Sequence variants of a minibinder against a DUF488 domain-containing protein

The target was a DUF488 domain-containing protein, taken as this sequence: MKIYTSYFGNSKKLQQAGIKVIGIALYPPRWFYGISLKQVSPTKSILFAKDQTQEEYTRRYKSEVLDKQDMRQFLKVVEQASGGQDVALCCYEKPGDFCHRHILAEWIKEKTGIEITEYGYVEKKEPEYVQGTLF

The starting design was a minibinder of 76 residues: QSVEEKLERMKRLQKEGFLMWAYLRERDSVTVFLAKDEDGEVKKVPITMTAKDEEHIDEIVDIVEEMFEIGREKQQ

A model of the two together, with the target as the first chain:
Amino acid sequence: MKIYTSYFGNSKKLQQAGIKVIGIALYPPRWFYGISLKQVSPTKSILFAKDQTQEEYTRRYKSEVLDKQDMRQFLKVVEQASGGQDVALCCYEKPGDFCHRHILAEWIKEKTGIEITEYGYVEKKEPEYVQGTLF
Amino acid sequence: QSVEEKLERMKRLQKEGFLMWAYLRERDSVTVFLAKDEDGEVKKVPITMTAKDEEHIDEIVDIVEEMFEIGREKQQ
């Protein structure tokens, strides 16, 4: 089972590729039929904080959401939810925009060594995102 | 068992220490997945609520999401 990050607007392409969409947004779209793993969504307090920098958002998301749970156990939950398919952990933001899904992917790599990449960047180049400057 | 009775059951399970970790939205139902870790053994309880129509699904999901947020804030 391979795990990607992606966004809800990419759902039809993901489904056509045989990749299961799993929601990790605080409030998934009303048209989304599927599993939402709310345990890794940002809290309301993080999402709606006033005058918050991206750096502060990241610090809070890590300490208040991610550090309260075991990432190997979370990956077992993802595997169970996958039903044997590859999966994409989805929120709203387009690739390149700031989003908690990227913080989550980096955290999982740090805690488990498992790499999670944004779906679609593999199509533009052969190198991994972590090894160099992208275009 | 009615949707209202199942929602009340979810509230009781949360008070007993069960945490909602996911929900599944389907066209005619919502299934909530609750779990509790007791002495290293995980108890899992799925609760499926059958809706009358799509508007009822949206109502159930709104309630489930609010219950989830309340439970996470009280973690506990």
């Amino acid at each position: 089972m391979k795990i990607y990050t992606s966004y809800f607007g990419n759902s039809k392409k993901l489904q056509q590729a045989g990749i299961k969409v799993i929601g990790i947004a605080l409030y998934p779209p009303r048209w989304f039929y599927g599993i939402s793993l709310k345990q890794v969504s940002p809290t309301k307090s993080i999402l709606f904080a006033k005058d918050q920098t991206q750096e502060e958002y990241t610090r809070r998301y890590k300490s208040e959401v991610l550090d309260k749970q075991d990432m190997r156990q979370f990956l077992k939950v993802v595997e169970q939810a996958s039903g044997g398919q590859d999966v994409a952990l989805c929120c709203y933001e387009k690739p390149g925009d700031f989003c908690h899904r990227h913080i989550l992917a980096e955290w999982i790599k740090e805690k488990t060594g498992i790499e999670i990449t944004e779906y679609g960047y593999v199509e533009k180049k052969e190198p991994e995102y972590v090894q160099g400057t992208l275009f | 068992q009615s949707v209202e009775e199942k929602l009340e059951r979810m509230k009781r399970l949360q008070k007993e220490g069960f945490l909602m970790w996911a929900y599944l939205r389907e066209r005619d139902s919502v299934t909530v997945f609750l779990a509790k870790d007791e002495d290293g053994e995980v108890k899992k309880v799925p609760i499926t609520m059958t809706a009358k129509d799509e508007e009822h699904i949206d109502e159930i999901v709104d309630i489930v999401e609010e219950m989830f947020e309340i439970g996470r804030e009280k973690q506990q």

The site centred on a target strand, I35 to L37. Loops on either side presented R30, Y33 and K38, and nearby helices contributed K44, V77 and Q80. The binder paired its first strand with the target strand through backbone hydrogen bonds and laid its second helix along the loops. All structures and binding outcomes described here were computed, and none was measured. Each variant was made from, and compared with, the running best.

Round 1 tested E69S in the binder's second helix, where the glutamate lay against target K44. The predicted consequence for complex formation was a large loss, and E69 stayed. Serine hardly reached K44, and binder F68 and R72 lost contacts too. A long, acidic side chain probably suited the lysine and steadied this end of the helix.

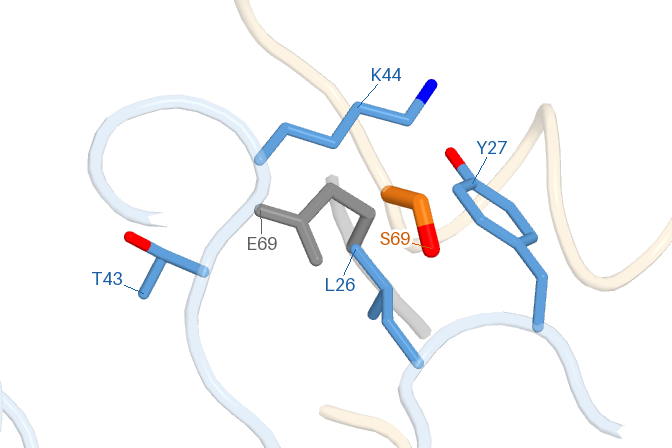
E69S beside target L26, Y27, T43 and K44, with the old side chain gray, the new one orange and target residues blue. Here and below, any dashes link polar atoms that lie close in one sampled model; the text goes by what most predictions agree on, which may be fewer bonds.

Round 2 tested I57N, earlier in that helix, where isoleucine made no lasting target contact. With I57N, the modelled binder appeared to bind far more tightly, and it became the running best. Asparagine only grazed target Y33, while binder R25 stopped resting against target R30. These contacts did not explain the gain.

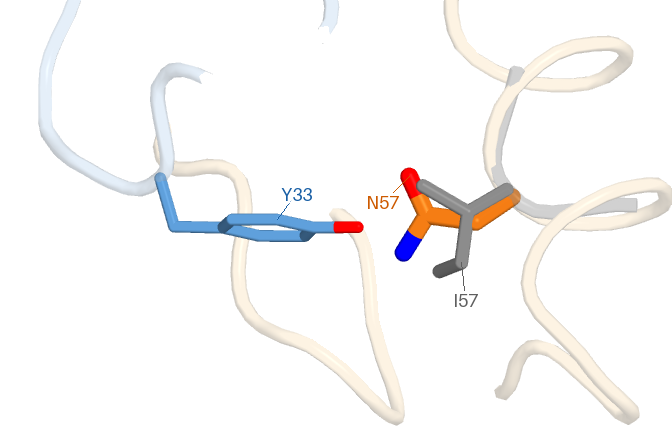
I57N beside target Y33.

Round 3 tested L24Y in the first strand, where leucine rested on target G34 and I35. According to the prediction, the variant bound worse than the running best and was set aside. Tyrosine met the same residues, so its larger, more polar side chain may simply have fitted less well.

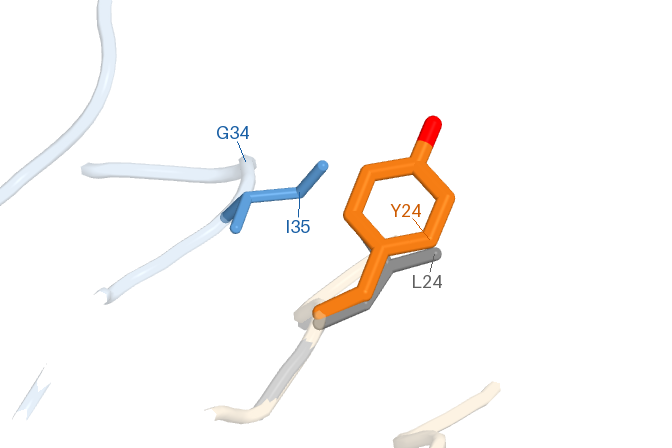
L24Y with target G34 and I35.

Round 4 tested L7V in the first helix, at a leucine without a regular target partner. The computed effect on complex formation was negligible, and L7 was retained. Valine also stayed clear of the target, which probably explained the tolerance.

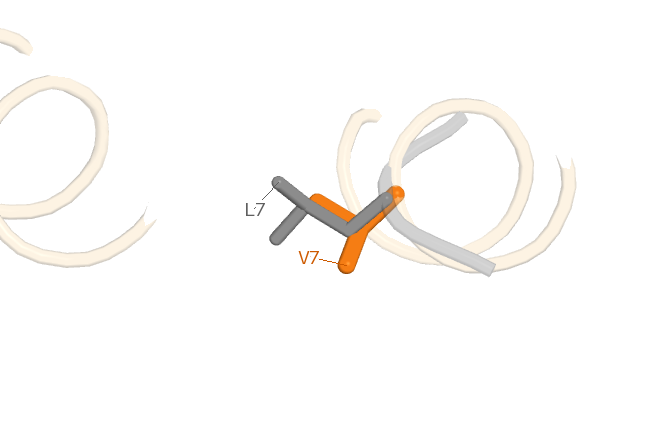
L7V, with no target residue near enough to be drawn.

Round 5 combined R27M, E54R and V61A. In a binder loop, R27 lay against target Y33, while in the second helix E54 brushed Y33 and V61 brushed target R30. With these mutations, the binder was predicted to bind far less tightly, and none was kept. M27 only grazed Y33, R54 grazed R30 and Y33, and A61 had no lasting contact. Poorer cover of the tyrosine and a positive charge near R30 were plausible causes, but could not be separated.

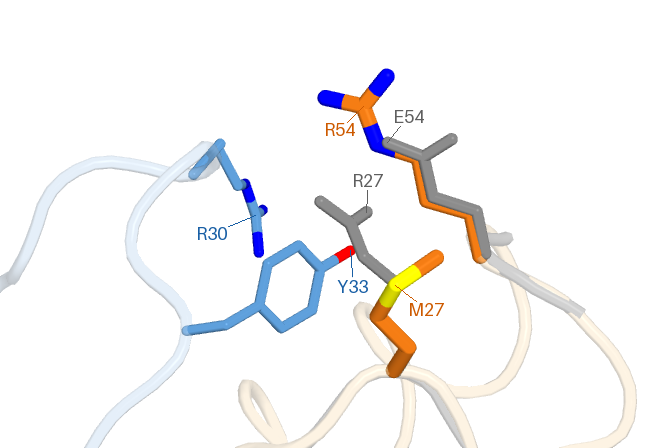
E54R and R27M with target R30 and Y33.

Round 6 combined E54K, G71Q and R72E in the second helix. E54 brushed target Y33, G71 had no regular partner, and binder R72 lay against target T43 while hydrogen bonding to the backbone of S41 and P42. The prediction had this variant binding better than the running best, which it replaced. K54 still brushed Y33, and Q71 found no partner. E72 kept the T43 contact and hydrogen bonded to the backbone of target K44. An acid may have suited this lysine-flanked loop, although no mutation was tested alone.

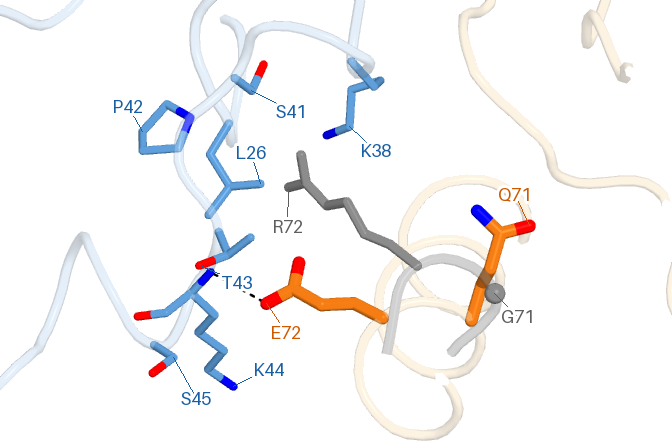
R72E and G71Q with target K38, S41, P42, T43 and K44.

Round 7 tested F68N in the same helix, where the ring lay on target K38. The predicted result for complex formation was a loss, so F68 remained. Asparagine made no lasting contact, and binder E72 lost its hydrogen bond. The hydrocarbon stem of the lysine probably favored a nonpolar neighbour.

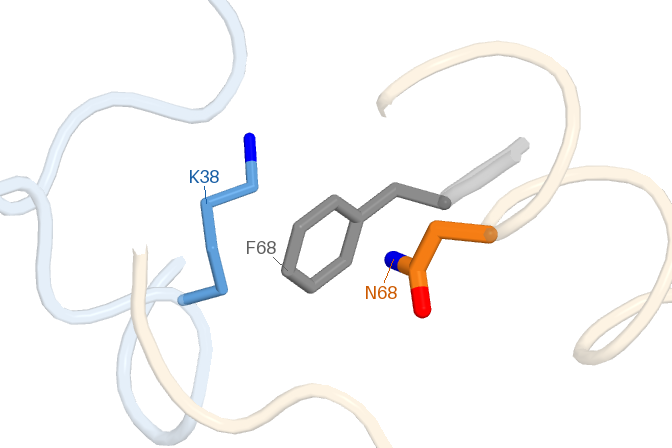
F68N beside target K38.

Round 8 combined A22L, D58P and E65L. First-strand A22 sat against target L37, while in the second helix D58 grazed target R30 and E65 formed a salt bridge with target K38. With these mutations, modelled binding appeared far weaker, and the variant was dropped. It could not be placed reliably on the target. Crowding at L37, a helix disrupted by proline and removal of the charge pair could each have contributed.

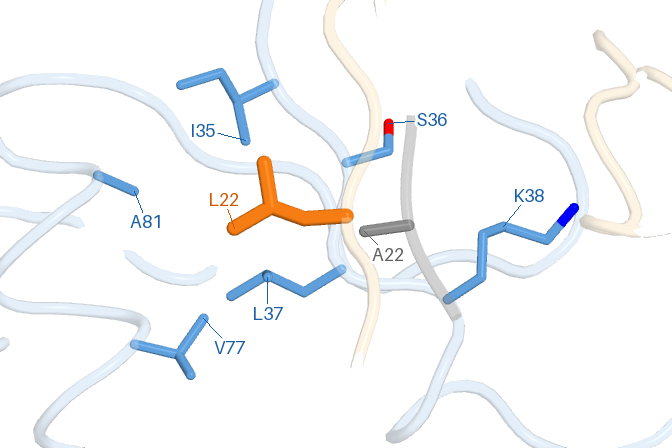
A22L with target I35, S36, L37, K38, V77 and A81.

Round 9 combined D62Y, F68N and E72Y along the second helix. D62 formed a salt bridge with target R30, F68 lay on target K38, and E72 engaged target T43 and K44. According to the prediction, the variant bound far worse than the running best, which stood. None of the new side chains held a target contact. The loss exceeded that from F68N alone, suggesting that replacing one or both acids added to the cost.

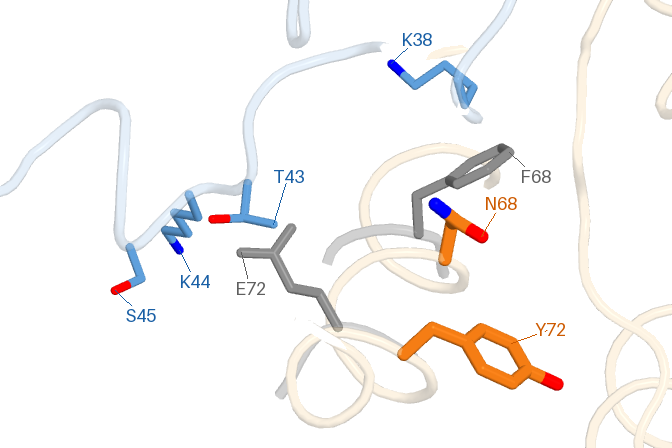
E72Y and F68N with target K38, T43, K44 and S45.

Round 10 tested R25F in the first strand. The arginine hydrogen bonded to the backbone of target R30, lay against Y33 and paired its own backbone with G34. The computed consequence for complex formation was a large loss, and R25 stayed. No dependable bound arrangement emerged. A rigid ring with no hydrogen bond donor presumably suited this loop poorly.

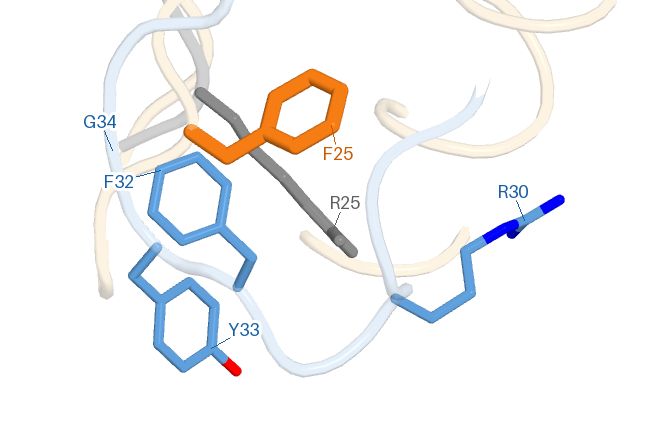
R25F with target R30, F32, Y33 and G34.

Round 11 tested K54E, restoring the starting residue where lysine brushed target Y33. With K54E, the binder was expected to bind about as tightly, and K54 was retained. Glutamate made the same faint contact. Charge here seemed to matter little, which pointed to G71Q, R72E or both as the source of the gain in round 6.

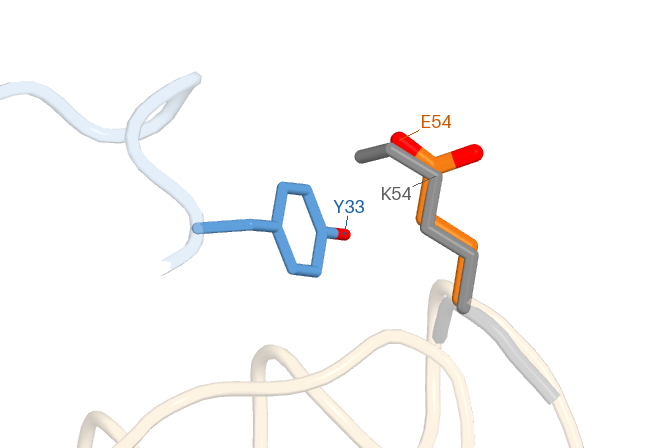
K54E beside target Y33.

Round 12 tested R25N, again replacing the arginine that met target R30, Y33 and G34. The variant was predicted to bind far worse than the running best and was discarded. Asparagine preserved the Y33 contact and the backbone pairing with G34, but lacked the hydrogen bond to R30. Together with R25F, this suggested that the position needed both reach and hydrogen bond donors.

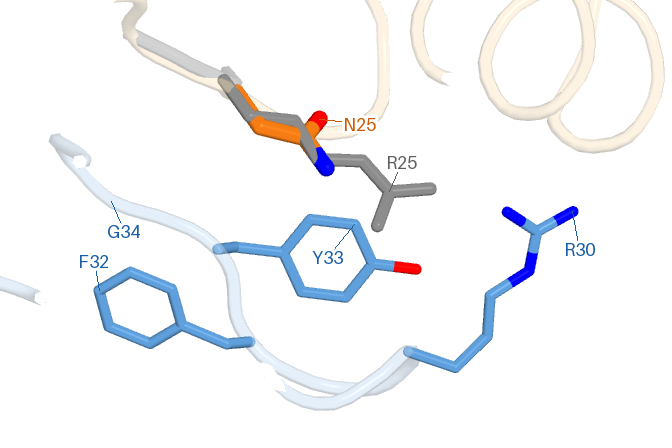
R25N with target R30, F32, Y33 and G34.

Round 13 tested K44V in the binder's third strand, where lysine scarcely reached target V77. The predicted effect on complex formation was a gain, making this the running best. Valine settled against target K76, V77 and Q80. Binder L19 gained contact with target Q39, and W21 with Q69 and Q73, although E72 lost its hydrogen bond. A compact, nonpolar residue that favors strands probably sat better against a helix carrying its own lysine.

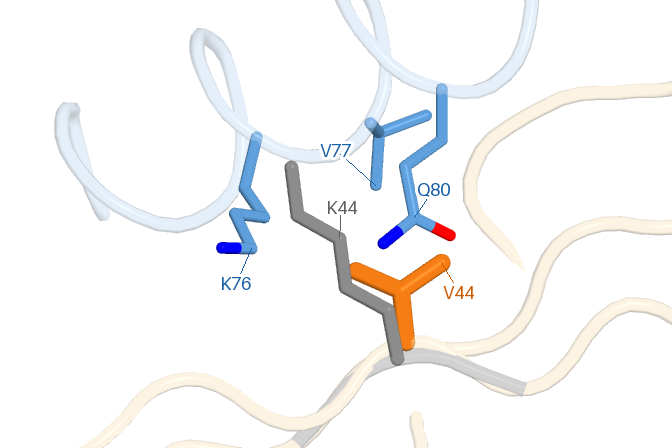
K44V with target K76, V77 and Q80, the old binder laid onto the new pose.

Round 14 tested A35D in the binder's second strand, where alanine rested on target Q73. With A35D, the modelled binder appeared to bind less tightly, and A35 stayed. Aspartate held no target contact, the binder shifted, and the contacts just gained by L19 and W21 disappeared. The close approach to the helix probably could not accommodate a larger, charged group.

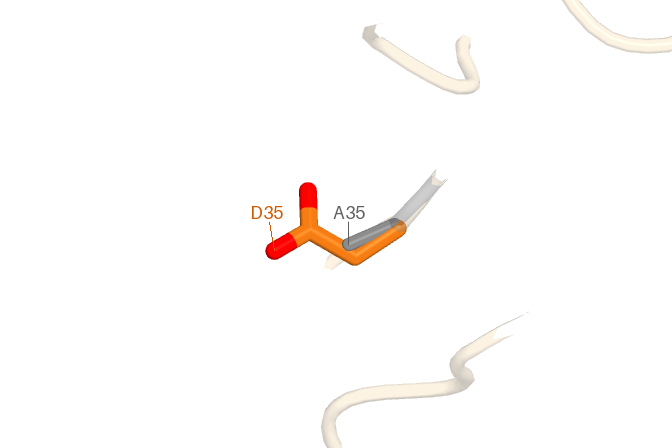
A35D, with the old binder laid onto the new pose and no target residue near enough to be drawn.

Round 15 tested F68I at the ring lying on target K38. According to the prediction, the variant bound much like the running best, which kept F68. Isoleucine also lay on K38, though binder L19 and V44 lost contact with target Q39 and V77, respectively. Set beside F68N, this implied that nonpolar bulk mattered more than aromaticity.

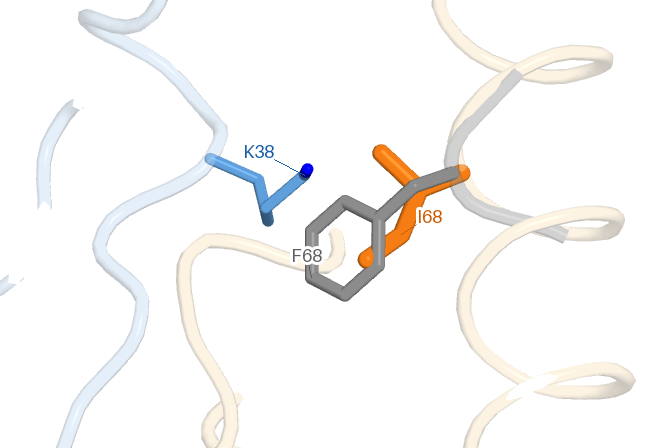
F68I beside target K38.

Round 16 combined W21I, A22R and K54Y. First-strand W21 paired its backbone with target K38 and Q39, lay among Q39, Q69, Q73, F74 and V77, and hydrogen bonded to Q73. A22 sat on target L37, and K54 brushed target Y33. The predicted consequence for complex formation was a large loss, and none was adopted. The binder's placement was too uncertain to assign contacts. Removing the broad indole or forcing arginine against L37 seemed likely causes, but neither was isolated.

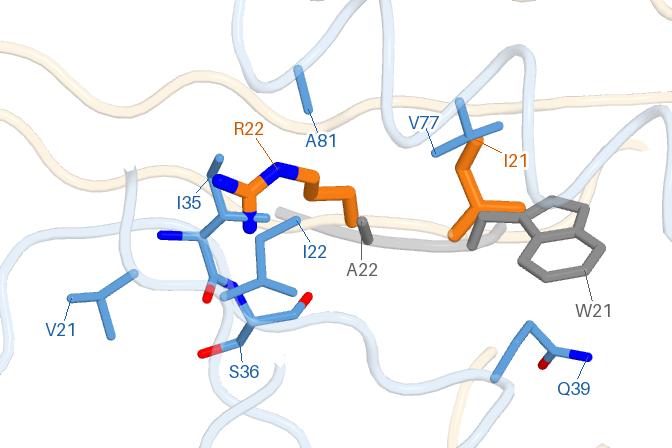
W21I and A22R with target residues including I35, S36, Q39, V77 and A81, the variant laid onto the earlier design's pose.

The best design overall came from round 13 and carried K44V, E54K, I57N, G71Q and R72E. Its interface was modelled with confidence, and it was predicted to bind far better than the start. Its sequence was: QSVEEKLERMKRLQKEGFLMWAYLRERDSVTVFLAKDEDGEVKVVPITMTAKDKEHNDEIVDIVEEMFEIQEEKQQ

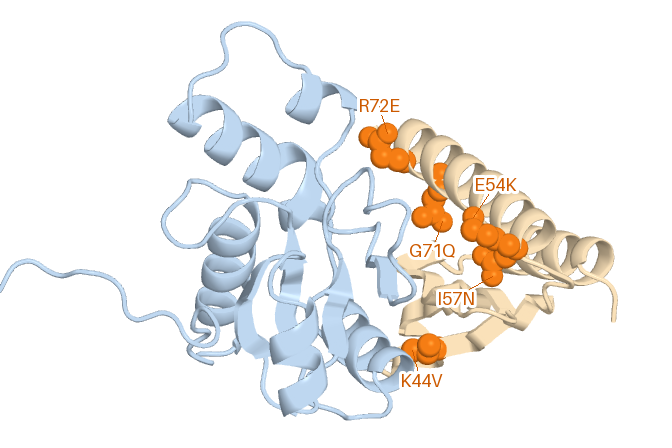
The whole final complex, with the target pale blue, the binder pale orange and side chains that differ from the start as orange spheres.

Against this target, the predictions favored a binder strand paired along target G34 to Q39, bearing a broad aromatic at 21, alanine at 22, tyrosine at 23, leucine at 24 and arginine at 25. Single mutations supported the last two choices, while the others rested on contacts or combined mutations. Facing the target helix from Q73 to Q80, compact nonpolar residues at binder positions 35 and 44 fared better than charged ones.

Along the binder's second helix, the predictions favored nonpolar bulk at 68 against target K38, glutamate at 69 beside target K44 and, for unclear reasons, asparagine at 57. Acids at 62, 65 and 72, glutamine at 71 and the loop arginine at 27 had less direct support, while positions 7 and 54 tolerated the single changes tried. The predictions weighed against replacing R25, placing tyrosine at 24, putting short polar residues at 68 or 69, and presenting charge at 35 or 44.